The target is UPF0102 protein DF383_12755 from a Deltaproteobacteria bacterium.

Target sequence: MRENWHNLCKFKHAMKQDTPCWNQAQGRLGESLAKKFLERQGFNVIAERYRSPFGEIDLVAKRGQVLLFVEVKARHGDHFGDALESVTPLKLRHFRKAVLHFLMENPEYQQDYFWELAAAAVRHHGTKTEIELVKILS

Starting minibinder sequence: QRLRADDGEVLLVNTVRDADGRFFATFPRVVAESEDGRVIRYALRDLGPDPAALPERLRAAYEDARSL

Predicted structure:
């Protein structure tokens, strides 16, 4: 993970910041960092970038009887903390439809599991990572 | 002092070693709360692979995370 980030930072020096390649690389790093965070919290990540007709789910993770669905956003710079603002009613509607599609394709999770939806904003600076996690309450 | 994270700032985080053999500490803080949800900021600090260095590195990481 850290080696991949350092390699991407070297690549960033060769390209202008905010190019599509740079933004795509930052998104992948953010997803990898969120995955590692969840694993350290005892989750087993069972799907990444799950496709549905209503959009992708960035991470699906399981811990005990909790099934967590996560949208991940990478953040740049010093401003942090708008994970809650990244969840609009329209995006949430599409996200919930994608979750229902996942459950339709994976019916073993329809019973005896608590389904939780979350948005995560990930900021990475050197060896430091900050994650703001919004758990969406019903 | 309202909240402790279930697995955040306590010493149990100091024993978490990933597949690469590195130790990580996690420092949770609630930064916003409303009827619609709760925002928790997790400061994640790489303490390196050496268990002998953990006490010093944990102290430094804790002090750094507190400044957030």
């Amino acid at each position: 993970m850290r080696e991949n980030w350092h390699n991407l930072c070297k690549f960033k020096h060769a390209m202008k910041q905010d190019t599509p390649c740079w933004n795509q690389a930052q998104g992948r790093l953010g997803e990898s960092l969120a995955k590692k965070f969840l694993e350290r919290q005892g989750f087993n990540v069972i799907a990444e970038r799950y496709r549905s007709p209503f959009g992708e789910i960035d991470l699906v993770a399981k811990r005990g009887q909790v099934l967590l669905f996560v949208e991940v956003k990478a953040r740049h710079g010093d401003h942090f903390g708008d994970a809650l603002e990244s969840v609009t009613p329209l995006k949430l509607r599409h996200f919930r439809k994608a979750v229902l599609h996942f459950l339709m394709e994976n019916p073993e999770y329809q019973q005896d599991y608590f389904w939780e939806l979350a948005a995560a904003a990930v900021r990475h600076h050197g060896t430091k990572t900050e994650i703001e996690l919004v758990k969406i309450l019903s | 002092q309202r909240l402790r994270a279930d697995d955040g700032e306590v010493l149990l985080v100091n024993t978490v070693r990933d597949a690469d053999g590195r130790f990580f500490a996690t420092f949770p803080r609630v930064v916003a709360e409303s009827e619609d949800g709760r925002v928790i900021r997790y400061a994640l600090r790489d303490l390196g692979p050496d268990p002998a260095a953990l006490p010093e590195r944990l102290r430094a990481a804790y002090e750094d995370a507190r400044s957030l």

Every structure and outcome here comes from a prediction model, and nothing was measured at the bench.

The first trial mutates tyrosine 42 to glutamate in the binder's third strand. The model cannot place the starting design reliably on the target, so Tyr42 has no known partners. The mutation is predicted to be deleterious. The variant's placement is just as uncertain, leaving no contacts to explain why, and the starting design remains the running best.

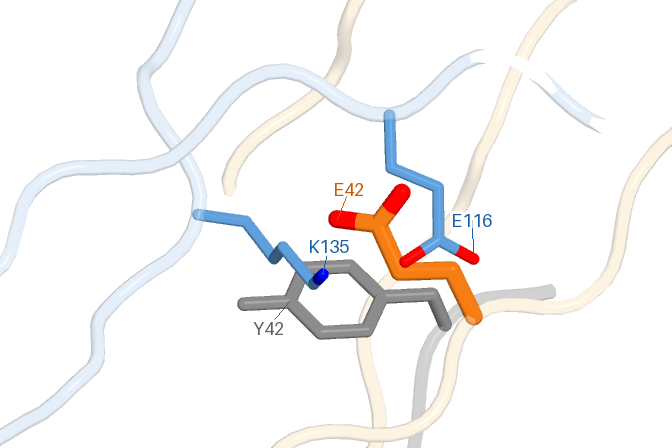
Tyrosine 42 to glutamate near target Glu116 and Lys135, with the old binder laid onto the new pose, the old side chain gray, the new one orange and target residues blue. Throughout, dashed lines are the polar contacts of just the one model drawn; the discussion ignores those that don't recur across predictions.

On the same strand, the next trial changes arginine 38 to phenylalanine, again with no dependable contacts to start from. The calculation disfavors it. Trading a positive charge for an aromatic ring yields no settled pose, and the mutation is dropped.

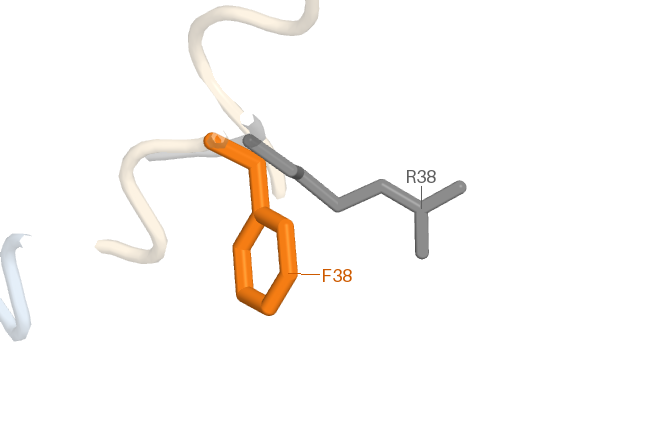
Arginine 38 to phenylalanine, with the old binder laid onto the new pose and no target residue close enough to draw.

In the binder's helix, where contacts are equally unknown, a trial takes aspartate 64 to glutamate. This is expected to hurt. The charge is preserved on a longer side chain, but with the pose still unresolved, the cause cannot be traced. Aspartate stays.

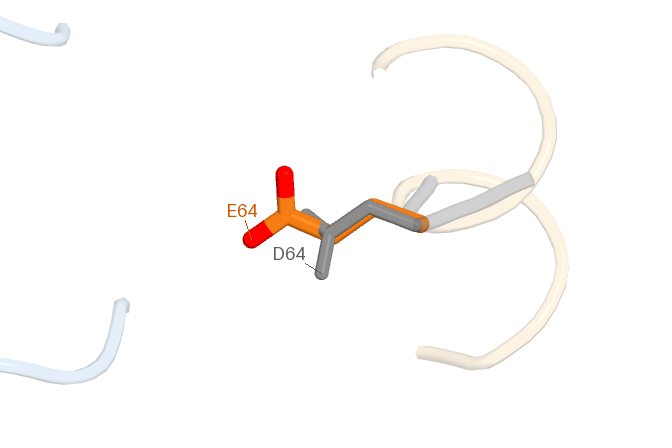
Aspartate 64 to glutamate, with the old binder laid onto the new pose and no target residue within drawing range.

Next comes glycine 37 to leucine, early in the third strand, where the glycine has no established partner. By the model, this design is more likely to bind, and it becomes the running best. A credible pose appears, with Leu37 against target Val134 and Ile136. Leucine probably helps by covering these hydrophobic side chains, and it may also steady a strand that glycine left flexible.

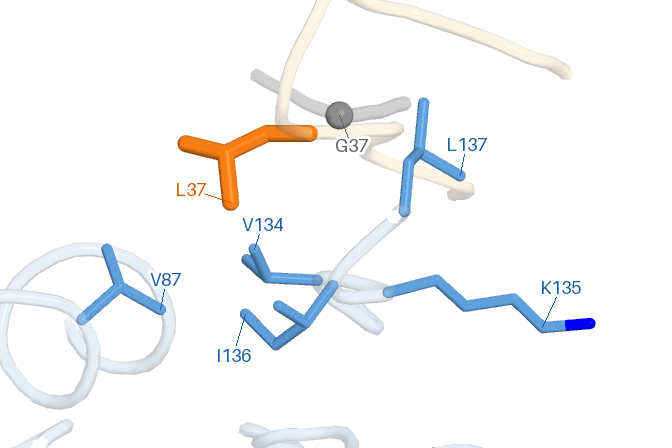
Glycine 37 to leucine, with target Val87, Val134, Lys135, Ile136 and Leu137.

The following trial changes tyrosine 42 to phenylalanine. Tyr42 now rests on target Phe37 and Leu133 and forms a backbone hydrogen bond with target Ile131, as paired strands do. The mutation is predicted to be deleterious and is set aside. Phenylalanine keeps all these contacts, so they do not explain why losing the hydroxyl matters.

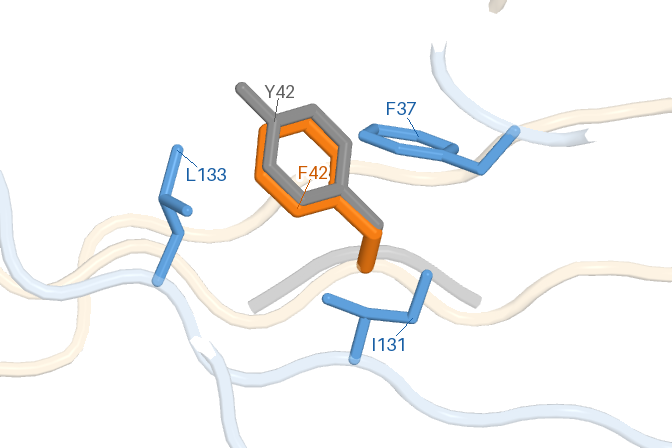
Tyrosine 42 to phenylalanine, with target Phe37, Ile131 and Leu133.

Farther along the strand, a trial mutates leucine 44 to lysine. Leu44 touches target Phe37, Thr129 and Ile131, and its backbone bonds to Thr129. The variant is far less likely to bind, by the model, and is discarded. It no longer docks convincingly. Target Arg40 lies nearby, so repulsion between positive charges is a plausible cause.

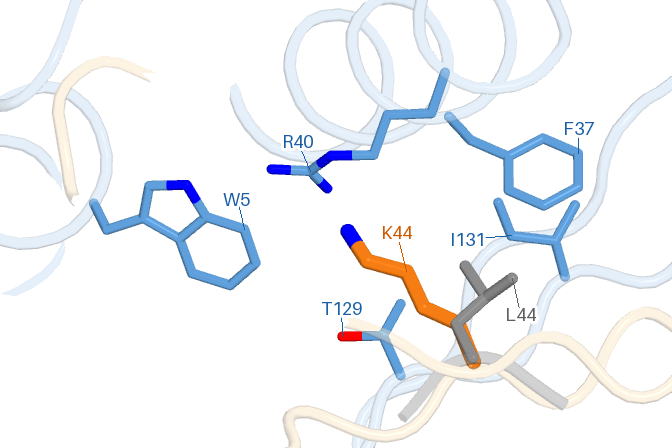
Leucine 44 to lysine, with target Trp5, Phe37, Arg40, Thr129 and Ile131.

Alanine 43 to methionine alters a binder residue that only grazes target Thr129 and Glu130. The calculation disfavors this mutation, so alanine stays. Met43 merely brushes Thr129, and binder Leu68 loses its contact with Glu130. The longer side chain seems to disturb its surroundings without finding useful packing.

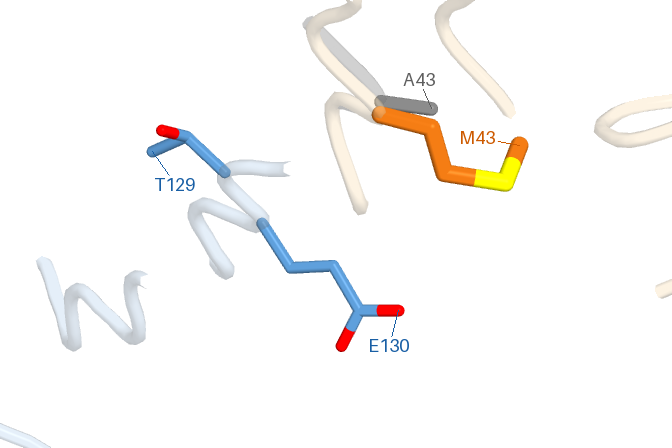
Alanine 43 to methionine, with target Thr129 and Glu130.

The next trial takes valine 39 to isoleucine, where the valine lies against target Glu132 and Val134. The prediction is neutral, and the running best is unchanged. Isoleucine keeps those partners and also reaches target Leu84. Both side chains are branched and suit a strand, and the added contact apparently brings little.

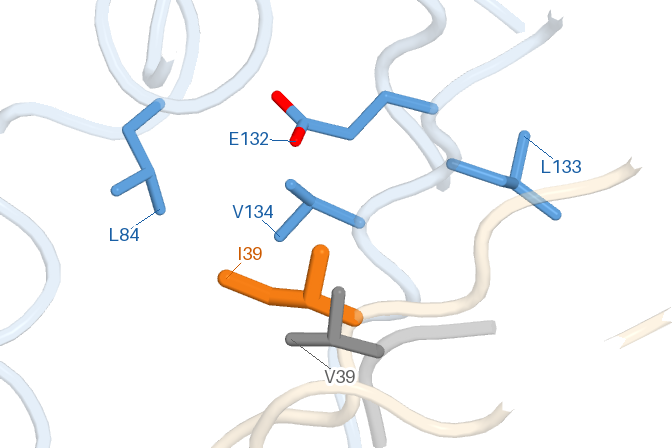
Valine 39 to isoleucine, with target Leu84, Glu132, Leu133 and Val134.

Another trial mutates arginine 45 to tyrosine. Arg45 lies along target Lys128, putting like charges close together. The mutation is expected to help and joins the running best. Tyr45 still packs against Lys128, and binder Asp46 gains a backbone hydrogen bond with target Thr127, although binder Leu68 leaves target Glu130. The likely benefit is that an uncharged ring can cover the lysine's hydrocarbon stem without repelling its tip.

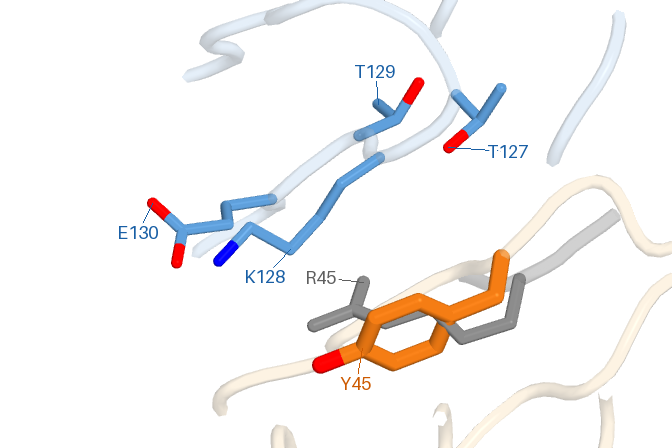
Arginine 45 to tyrosine, with target Thr127, Lys128, Thr129 and Glu130.

In the binder's second strand, proline 28 to methionine changes a residue with no consistent target contact. The calculation strongly favors it, and it is carried forward. Met28 makes no lasting contact either, but binder Asn14 and Thr26 now hydrogen-bond to target Gln41, while binder Leu44 shifts from target Phe37 and Ile131 onto target Arg40. Proline lacks the backbone NH used in strand pairing, so replacing it may let the binder's sheet sit better against the target's helix.

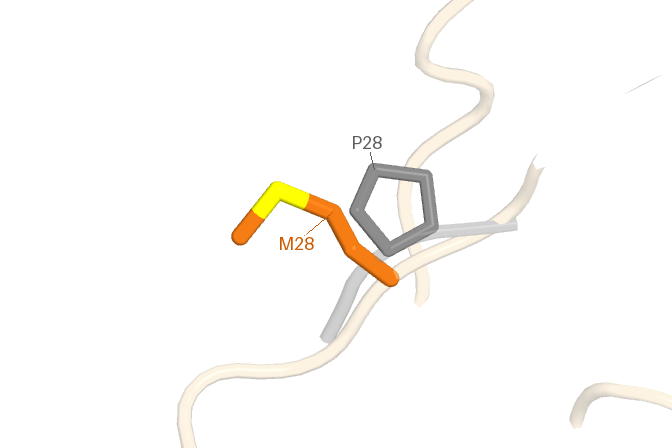
Proline 28 to methionine, with no target residue near enough to draw.

Also on the second strand, a trial changes phenylalanine 24 to tryptophan. Phe24 leans on target Arg40. The effect is predicted to be neutral, and phenylalanine is retained. Trp24 leans on the same arginine, and binder Asn14 gains a hydrogen bond to that arginine's backbone. Binder Leu44 trades target Arg40 and Thr129 for target Phe37, while binder Asp46 stops packing on target Thr127. These shifts may roughly cancel.

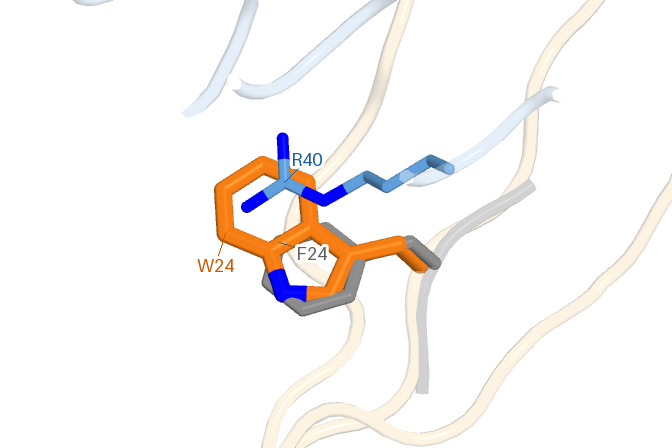
Phenylalanine 24 to tryptophan, with target Arg40.

Leucine 37 to methionine revisits the binder residue covering target Val134 and Ile136. By the model, the variant is about as likely to bind, so leucine stays. Met37 holds only Ile136, and binder Ile40 loses its packing on target Lys135. A hydrophobic side chain of about this size seems sufficient, even with a less complete fit.

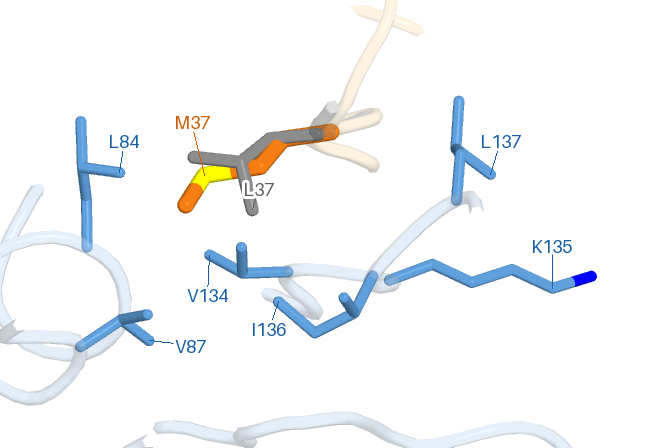
Leucine 37 to methionine, with target Leu84, Val87 and Val134 through Leu137.

The next mutation is isoleucine 40 to methionine. Binder Ile40 touches target Lys135 and shares a backbone hydrogen bond with target Leu133. The calculation shows no clear preference, and the mutation is not adopted. Met40 keeps these interactions and adds packing on Leu133. Binder Asp18 also forms a salt bridge with target Arg40, and binder Ala43 meets target Lys128. Evidently, a richer set of contacts need not improve the prediction.

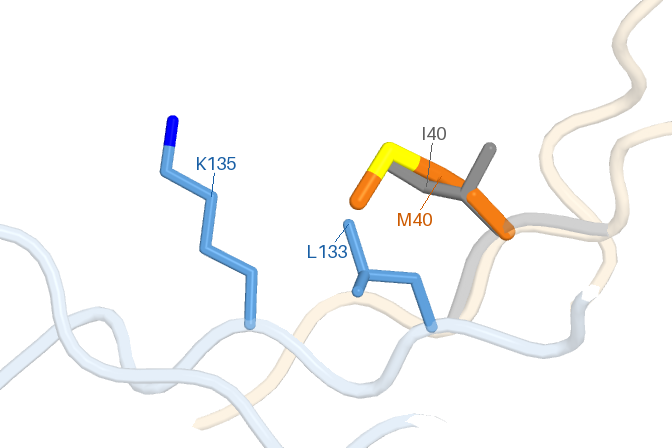
Isoleucine 40 to methionine, with target Leu133 and Lys135.

Back in the binder's helix, a trial mutates aspartate 64 to isoleucine. Asp64 now forms a salt bridge with target Lys128. The mutation is predicted to be strongly deleterious and is dropped. The model loses confidence in the pose, plausibly because isoleucine cannot pair with the lysine's charge. Glutamate also fared worse, though before any pose was established, so length may matter along with charge.

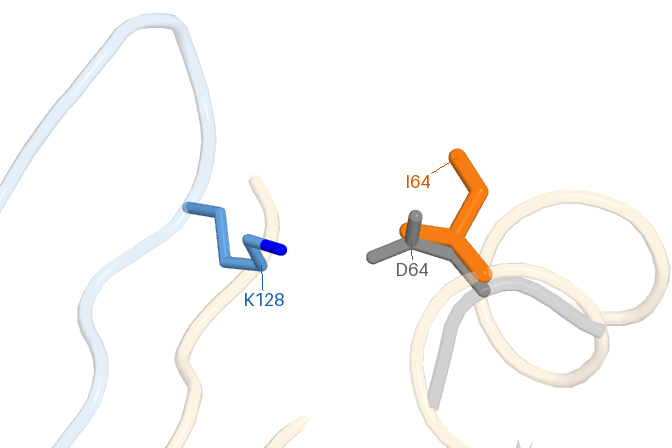
Aspartate 64 to isoleucine beside target Lys128, with the variant laid onto the earlier design's pose.

Arginine 38 to glutamate reverses a charge on the third strand. Arg38 packs on target Leu137 and bonds through its backbone to target Lys135, whose positive charge is close to its own. This is expected to make little difference, and arginine remains. Glu38 keeps the packing and backbone bond and forms a salt bridge with Lys135. However, binder Leu37 leaves target Val134 and binder Ile40 leaves Lys135, which may offset the better charge match.

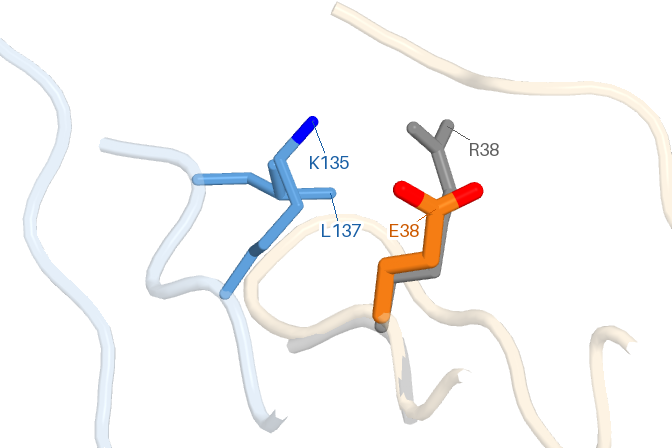
Arginine 38 to glutamate, with target Lys135 and Leu137.

Then comes alanine 43 to serine, at a position now in light contact with target Lys128 and Thr129. The model finds this variant less likely to bind, and it is set aside. Ser43 only skims Thr129, and binder Arg41 loses both its packing and its salt bridge with target Glu132. As with methionine, the cost may come from unsettling other contacts.

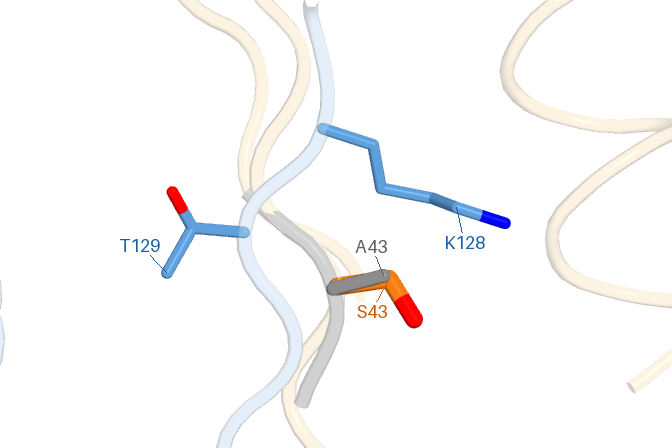
Alanine 43 to serine, with target Lys128 and Thr129.

On the second strand, a trial changes threonine 26 to tyrosine. Thr26 hydrogen-bonds to target Gln41. The mutation is expected to hurt, so threonine is kept. Tyr26 presses against target Phe37 and Gln41, but the hydrogen bond disappears, as does the one from binder Asn14 to Gln41. The ring's packing probably fails to repay the loss of these polar contacts.

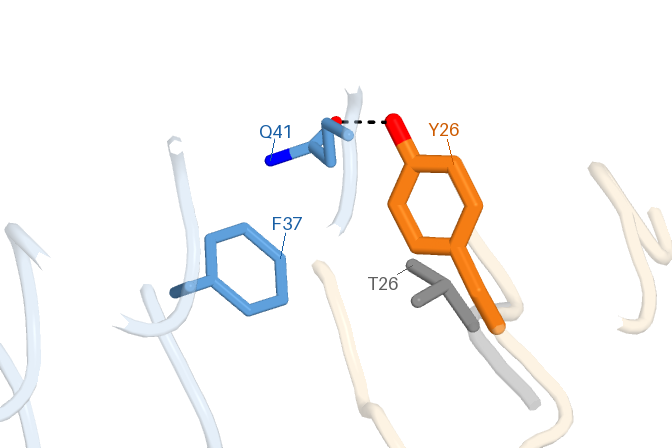
Threonine 26 to tyrosine, with target Phe37 and Gln41.

The next trial mutates leucine 44 to glutamate. Leu44 currently touches target Arg40 and Thr129, with a backbone hydrogen bond to the threonine. This is predicted to be beneficial and gives a new running best. Glu44 keeps the backbone bond, packs against target Phe37 and Arg40, and forms a salt bridge with that arginine. Binder Thr26 also reaches Phe37, while binder Arg41 loses its packing on target Glu132. Attraction to Arg40 is the likely reason, which also fits lysine's poor showing here.

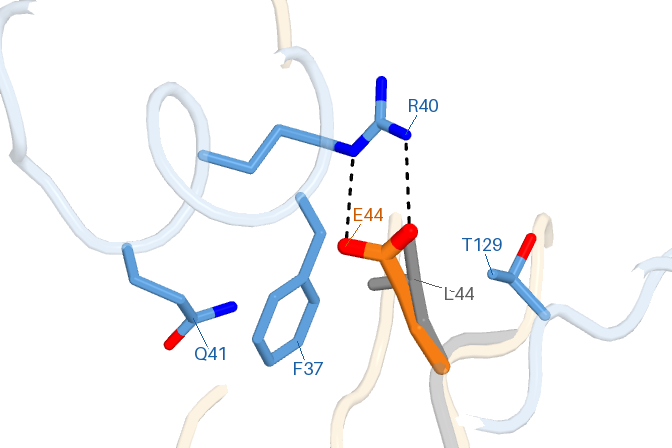
Leucine 44 to glutamate, with target Phe37, Arg40, Gln41 and Thr129.

Arginine 41 to lysine changes a binder residue that rests on target Phe80 and forms a salt bridge with target Glu132. The predicted effect is neutral, and arginine stays. Lys41 makes only glancing contact with target Phe80, Ile131 and Glu132, suggesting that the arginine's particular interactions are not essential.

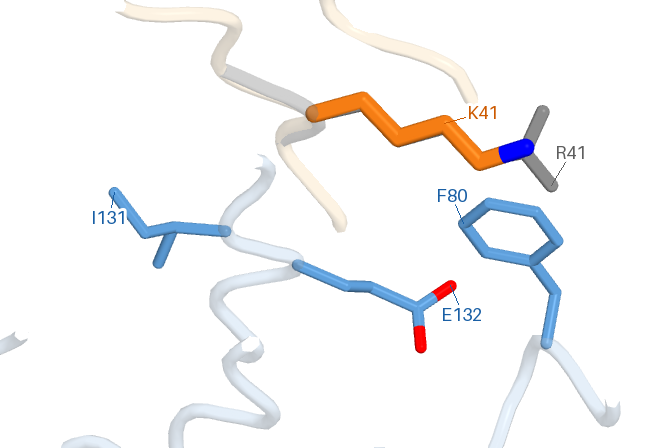
Arginine 41 to lysine, with target Phe80, Ile131 and Glu132.

The best design overall combines glycine 37 to leucine, arginine 45 to tyrosine, proline 28 to methionine and leucine 44 to glutamate. By the model, it is far more likely to bind than the starting design, and its interface is predicted with confidence.

Final sequence: QRLRADDGEVLLVNTVRDADGRFFATFMRVVAESEDLRVIRYAEYDLGPDPAALPERLRAAYEDARSL

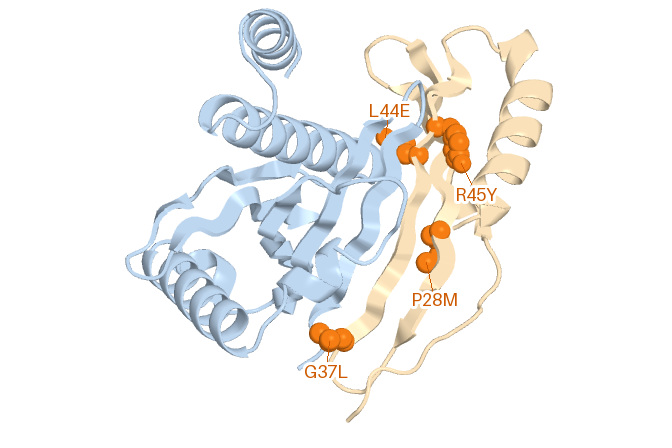
The whole final complex, with the target pale blue, the binder pale orange and side chains that differ from the start as orange spheres.

The predictions favor a binder that pairs a strand with the target's stretch from Thr127 to Leu137, using backbone hydrogen bonds from binder positions 36, 38, 40, 42, 44 and 46. Along that strand, they favor leucine or methionine at 37 by target Ile136, tyrosine at 42 against target Phe37 and Leu133, and alanine at 43. Positions 38 to 41 tolerate some substitutions, though none tried brings a clear gain.

Charge appears most important around target Arg40 and Lys128. The calculation favors binder Glu44 beside the arginine, with binder Asp64 and an uncharged Tyr45 beside the lysine. Against the target's helix, it favors an aromatic residue at binder position 24 on Arg40, and the small polar Asn14 and Thr26 bonding to Gln41.

The predictions argue against positive charges at binder positions 44 and 45, proline at 28, glycine at 37 and a bulky ring at 26, and against giving up Tyr42, Ala43 or Asp64 for any replacement tried.